Engineer: The target is a ThiS family protein from Rhodobacterales, possibly one domain of it: MSDPVKVHLWSSLTRFTDGERVIEVEADTAGGVLKALKDAYPGLAPVLDAGVSVVIEDEMAPSLHTQVGAGAQVYLMQRLKGG

The starting binder is a nanobody, numbered sequentially along its chain: QVQLQESGGGLVAAGGSLRLSCAASGNISSFYAVGWYRQAPGKERELVASIRSSGSTNYADSVKGRFTISRDNAKNTVYLAMASLKPEDTAVYYCAARLTNVIRAGQTAEQLYDYWGQGTQVTVSS

Analyst: The structures and binding effects here may be plausible, but all are computed, not measured.

Engineer: The first mutant changes the binder's Y to P at position 32 in CDR1 and N to E at 58 in CDR2. Y32 hydrogen-bonds and packs with target E20, as N58 does with target D18. What happens?

Analyst: It ranks worse, so the starting design remains the current lead. P32 has no stable contact, and E58 only grazes D18. Proline lacks tyrosine's hydroxyl, and glutamate may repel aspartate, but either mutation could be responsible.

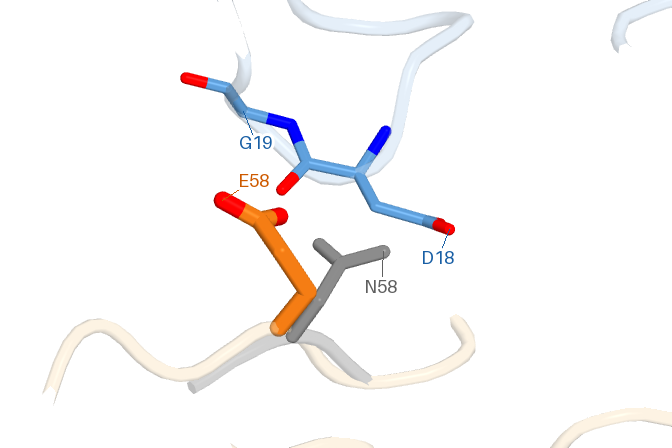
N to E at binder position 58 beside target D18 and G19, with the old side chain gray, the new one orange and target residues blue. Here and below, any dashes link polar atoms that lie close in one sampled model; a bond that most other predictions lack is treated as absent in the text.

Engineer: In CDR3, what about A to P at 105 and Q to G at 107? A105 rests on target K35 and A36, and Q107 forms a backbone hydrogen bond with target A40.

Analyst: The ranking hardly moves, and neither is kept. P105 adds target A27 and G32, but the 107 bond disappears, as does binder R104's salt bridge to target E26. Gains and losses may cancel.

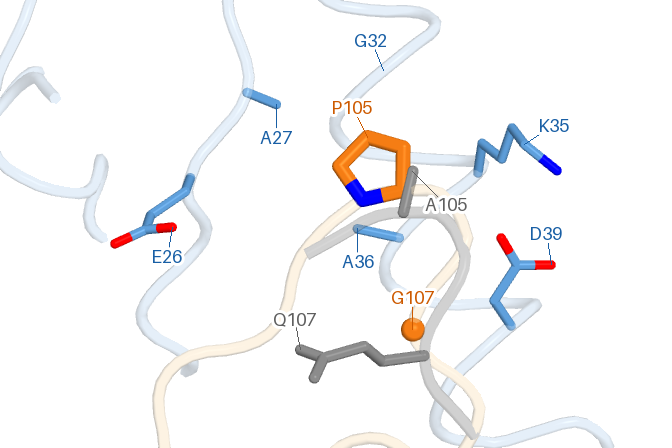
A to P at 105 and Q to G at 107, near target A27, G32, K35, A36 and D39.

Engineer: And Q to K at 107 with A to R at 109? Both original residues bond backbone to backbone with target A40.

Analyst: That is expected to help, and this mutant becomes the current lead. Both backbone bonds go, and K107 makes little contact, but R109 packs on target D18 and Y41 and forms a salt bridge with D18. That charge pairing is a plausible cause, though the mutations come together.

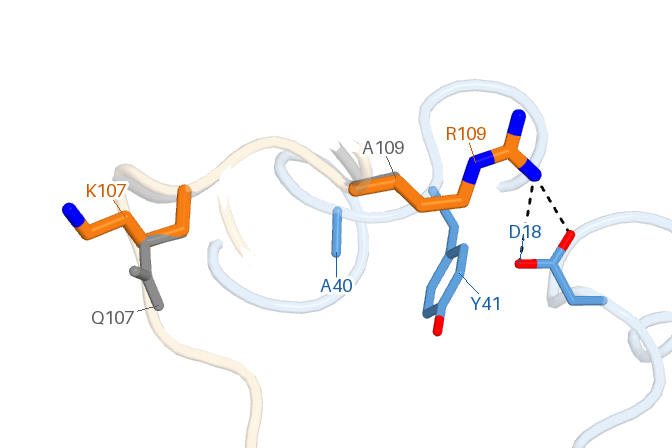
Q to K at 107 and A to R at 109, with target D18, A40 and Y41.

Engineer: Building on that, how does L to R at 112 fare? This CDR3 leucine only brushes target A40.

Analyst: It is far inferior by the score and is dropped. R112 also just brushes A40, while binder R109 stops packing on target Y41. The leucine may support the loop's shape.

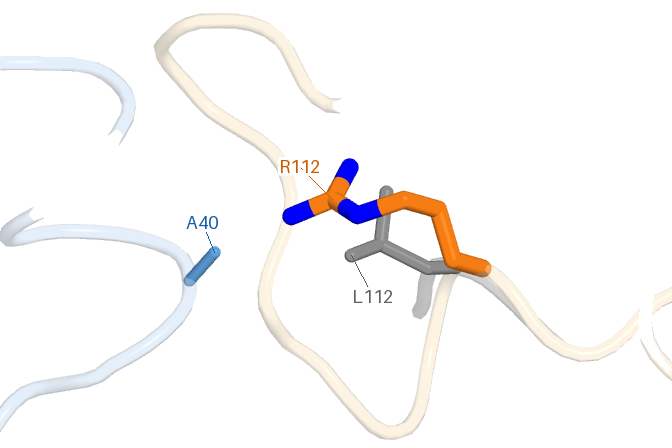
L to R at 112, near target A40.

Engineer: What about T to W at 108, where threonine lies at the fringe of target D39 and A40?

Analyst: The mutant ranks much worse. W108 gains no real contact, and its neighbour R109 loses both the salt bridge to target D18 and the packing on Y41. The bulky ring probably displaces that part of CDR3.

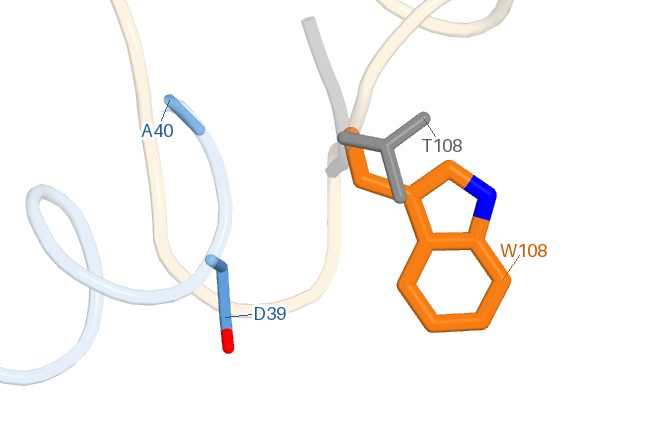
T to W at 108, near target D39 and A40.

Engineer: Take G to S at 106 with R to F at 109. G106's backbone bonds to target D39, and R109 engages target D18 and Y41.

Analyst: Together they are expected to hurt badly. S106 keeps the bond. F109 still packs on both residues and adds a backbone bond to target A40, but cannot form a salt bridge. The missing charge may matter, as may losing glycine's flexibility.

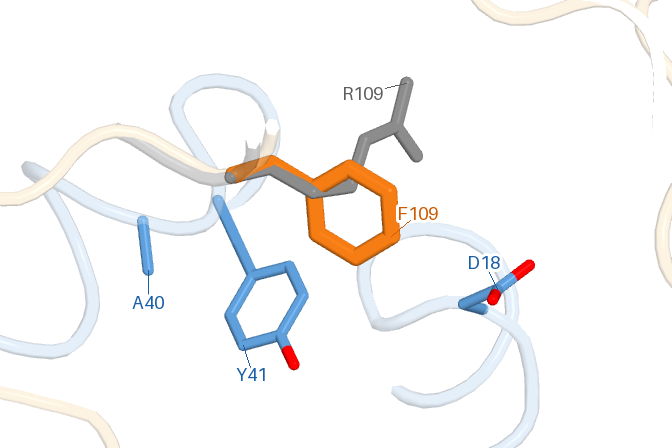
R to F at 109, with target D18, A40 and Y41.

Engineer: How about S to R at 56 in CDR2, with A to P at 105? S56 has no lasting contact, and A105 sits against target K35.

Analyst: It ties with the current lead, which stays. R56 bonds to the backbone of target D18 and packs on G19, and P105 again spreads over target A27, G32, K35 and A36. Binder N58 loses its bond to D18. More contacts need not mean a better rank.

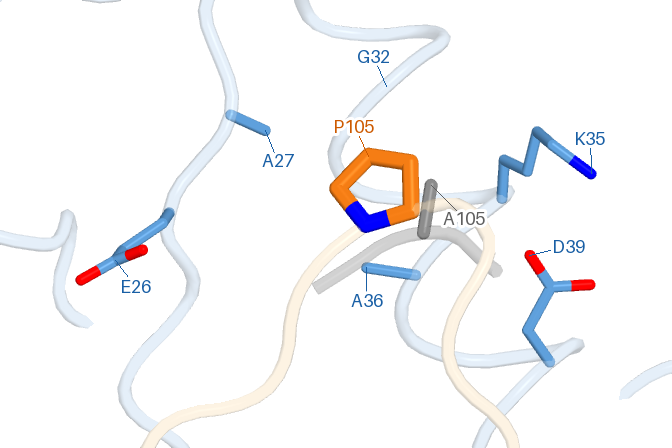
A to P at 105, near target A27, G32, K35 and A36.

Engineer: And L to Y at 112, the leucine that skims target A40?

Analyst: That ranks worse. Tyrosine skims A40 too, so the contacts don't explain it. With both arginine and tyrosine falling short, leucine may simply fit the binder's own loop better.

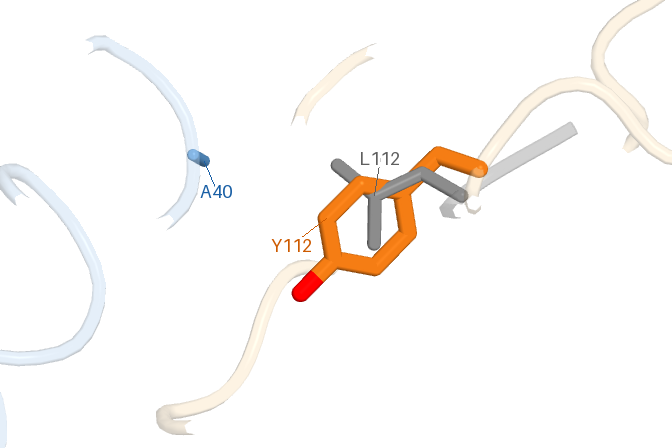
L to Y at 112, near target A40.

Engineer: What does Y to N at 32 do alone? The tyrosine packs and hydrogen-bonds with target E20.

Analyst: It is inferior by the score. N32, like proline earlier, holds no contact with the target. The position seems to need tyrosine's reach.

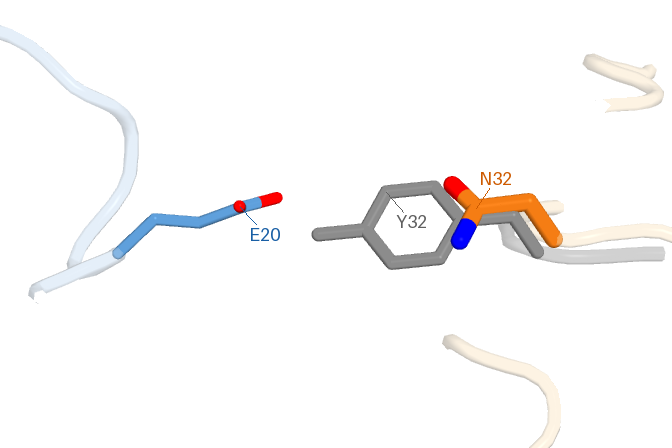
Y to N at 32, near target E20.

Engineer: And N to A at 58 alone, where asparagine bonds and packs with target D18?

Analyst: It scores about level and isn't adopted. A58 still packs on D18 without the hydrogen bond, which suggests that bond contributes little.

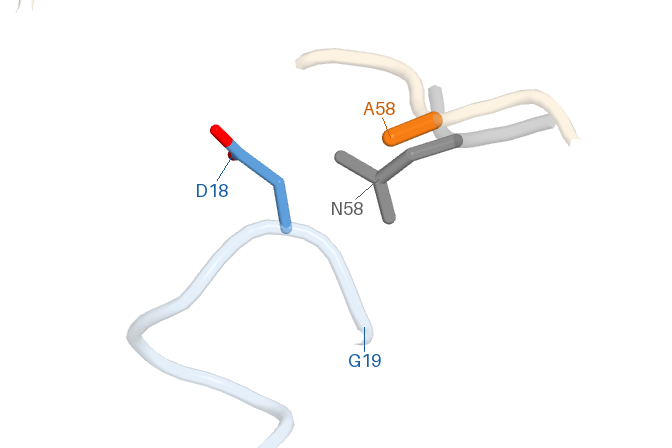
N to A at 58, beside target D18 and G19.

Engineer: What of K to R at 107? The lysine makes only glancing contact with target D39 and A40.

Analyst: The rank is essentially unchanged, so lysine stays. R107 restores the backbone bond to A40, which apparently counts for little.

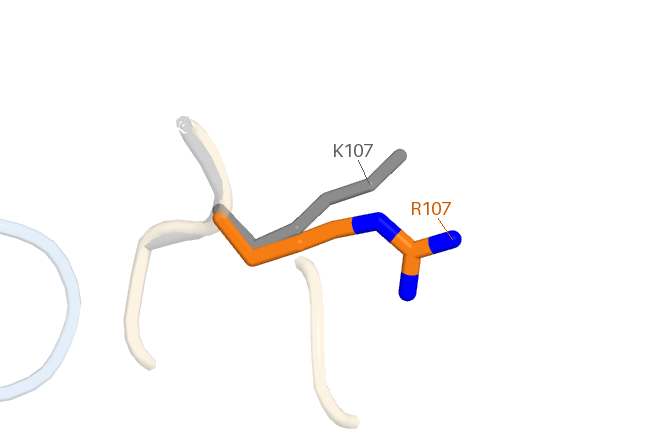
K to R at 107, with no target residue close enough to be drawn.

Engineer: Consider I to R at 103 in CDR3. The isoleucine packs on target I23, V25, A36, L37, A40 and Y41, and its backbone bonds to that of target E24 and E26.

Analyst: This is expected to hurt severely. R103 keeps the backbone bonds and gains a salt bridge to target E20 and a hydrogen bond to Y41, but leaves V25, A36 and L37. Polar contacts seem a poor trade for filling this hydrophobic pocket between strand and helix.

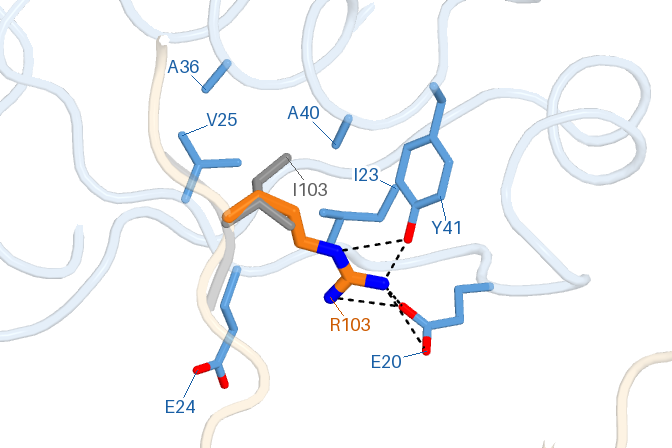
I to R at 103, with target E20, I23, V25, A36, A40 and Y41.

Engineer: What about I to F at 103, in that pocket, with A to D at 105, which rests on target K35?

Analyst: The pair ranks far worse. The prediction finds no reliable binding pose, so the new contacts can't be read. The ring may not fit, or aspartate may be unwelcome on this acidic target; the two can't be separated.

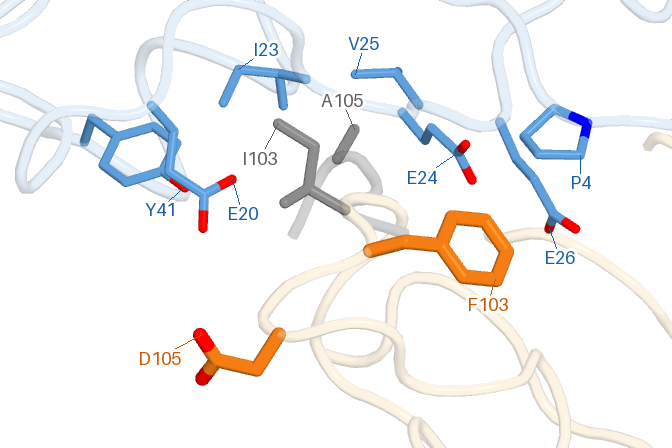
I to F at 103 and A to D at 105, with target I23, E24, V25, E26 and Y41.

Engineer: How does R to T at 109 compare? The arginine pairs with target D18 and lies against Y41.

Analyst: By the score it is inferior. T109 gives up both and bonds only to the backbone of target A40. This single mutation supports the idea that a long, positive side chain matters here.

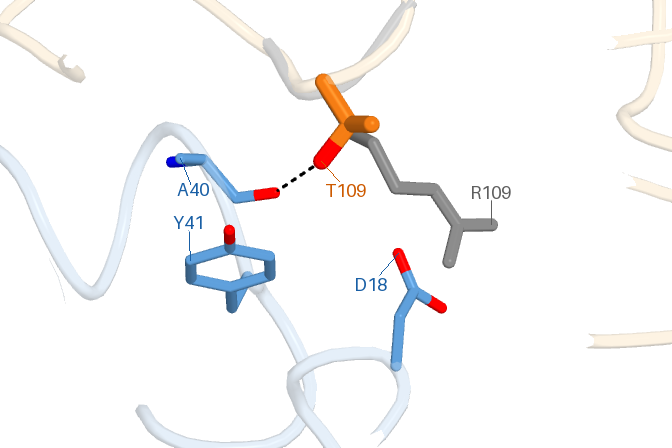
R to T at 109, with target D18, A40 and Y41.

Engineer: And R to Y at 104, whose arginine forms a salt bridge with target E26?

Analyst: That comes out about even and is not carried forward. Y104 packs on E26 instead, so this salt bridge appears replaceable.

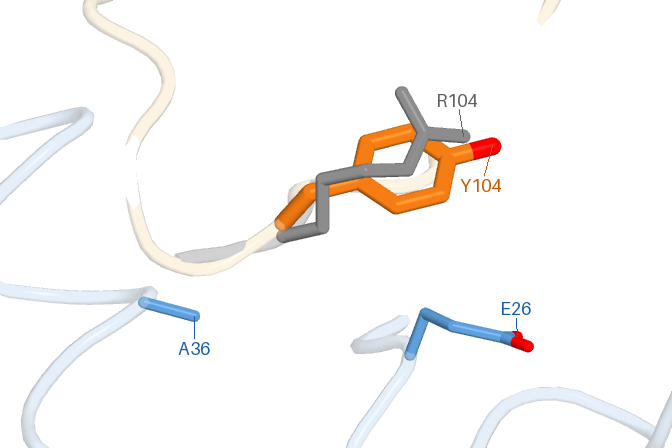
R to Y at 104, near target E26 and A36.

Engineer: What about V to I at 102? This CDR3 valine packs on target P4 and E26.

Analyst: There is no real change in rank, and valine stays. I102 touches the same two residues, so one extra carbon seems tolerated.

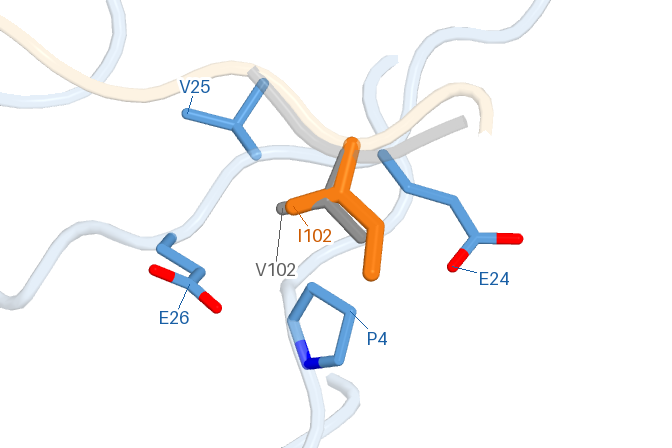
V to I at 102, with target P4, E24, V25 and E26.

Engineer: And V to F at 102, from those same contacts?

Analyst: It is expected to hurt. F102 keeps target P4 but trades E26 for E24. The site probably suits a compact, branched side chain better than a ring.

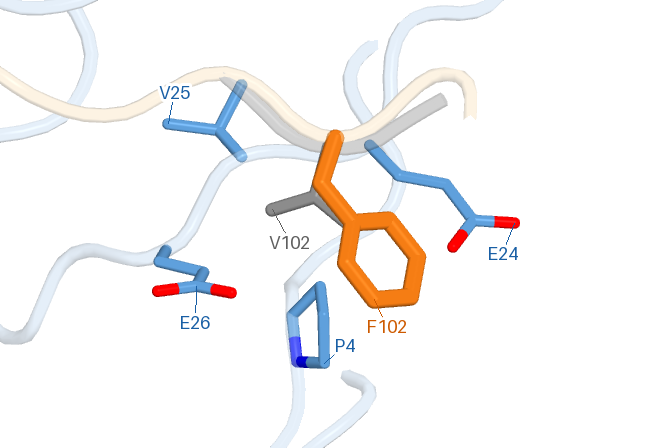
V to F at 102, with target P4, E24, V25 and E26.

Engineer: Take R to S at 98 with I to Y at 103, both in CDR3. R98 grazes target Y41, and I103 fills the hydrophobic pocket.

Analyst: The mutant is greatly inferior by the score. S98 has no stable contact. Y103 keeps the backbone bonds and hydrogen-bonds to Y41 but, like arginine, misses target V25, A36 and L37. That suggests poor pocket filling again, though the mutation at 98 may contribute.

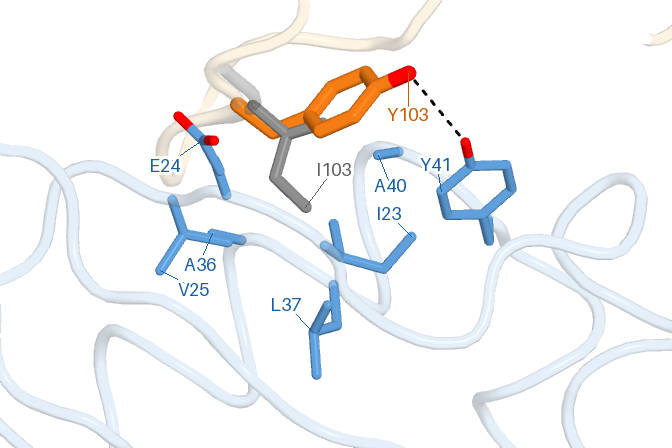
I to Y at 103, with target I23, V25, A36, L37, A40 and Y41.

Engineer: What about R to T at 52 in CDR2? The arginine packs and forms a salt bridge with target E20, and bonds to the backbone of target D18.

Analyst: It ranks better and becomes the current lead. T52 packs and hydrogen-bonds with E20, and binder S54 gains a bond to it too. Binder Y32 shifts its hydrogen bond from E20 to D18, while N58 loses its own to D18. The smaller residue may let the neighbouring side chains settle around this target loop, outweighing the lost salt bridge.

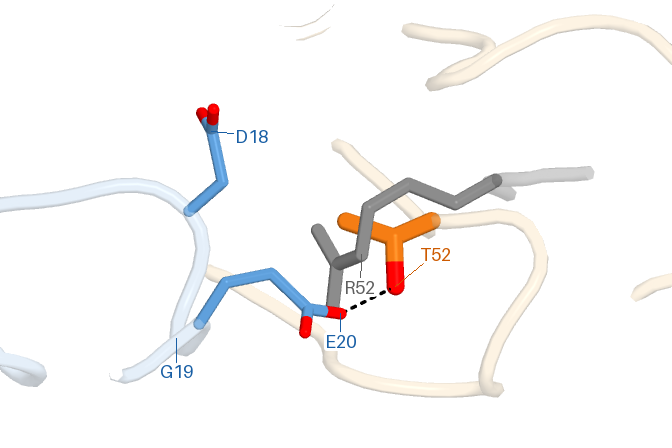
R to T at 52, with target D18, G19 and E20.

Engineer: Which design is best overall?

Analyst: That one, carrying R to T at 52, Q to K at 107 and A to R at 109. It ranks far better than the start, with a confidently predicted interface. Its sequence is: QVQLQESGGGLVAAGGSLRLSCAASGNISSFYAVGWYRQAPGKERELVASITSSGSTNYADSVKGRFTISRDNAKNTVYLAMASLKPEDTAVYYCAARLTNVIRAGKTREQLYDYWGQGTQVTVSS

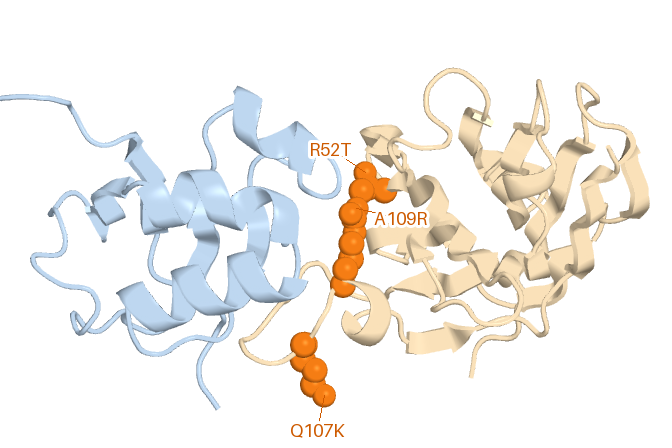
The whole final complex, with the target pale blue, the binder pale orange and side chains that differ from the start as orange spheres.

Engineer: So what does this target want from a binder?

Analyst: The predictions favor isoleucine at binder position 103, filling the hydrophobic pocket while its backbone pairs with target E24 and E26, and valine or isoleucine beside it at 102. They favor arginine at 109 against target D18 and Y41, which binder R98 also engages in the best design. Around target D18 to E20, they favor tyrosine at 32 and a small hydroxyl side chain at 52, joined by the serines at 54 and 56.

Binder positions 58, 104, 105 and 107 tolerate some change. The predictions argue against charged or aromatic residues at 103, a ring at 102, shortening 32 and removing the charge at 109. They also disfavor tryptophan at 108 and arginine or tyrosine at 112, even though those positions hardly meet the target.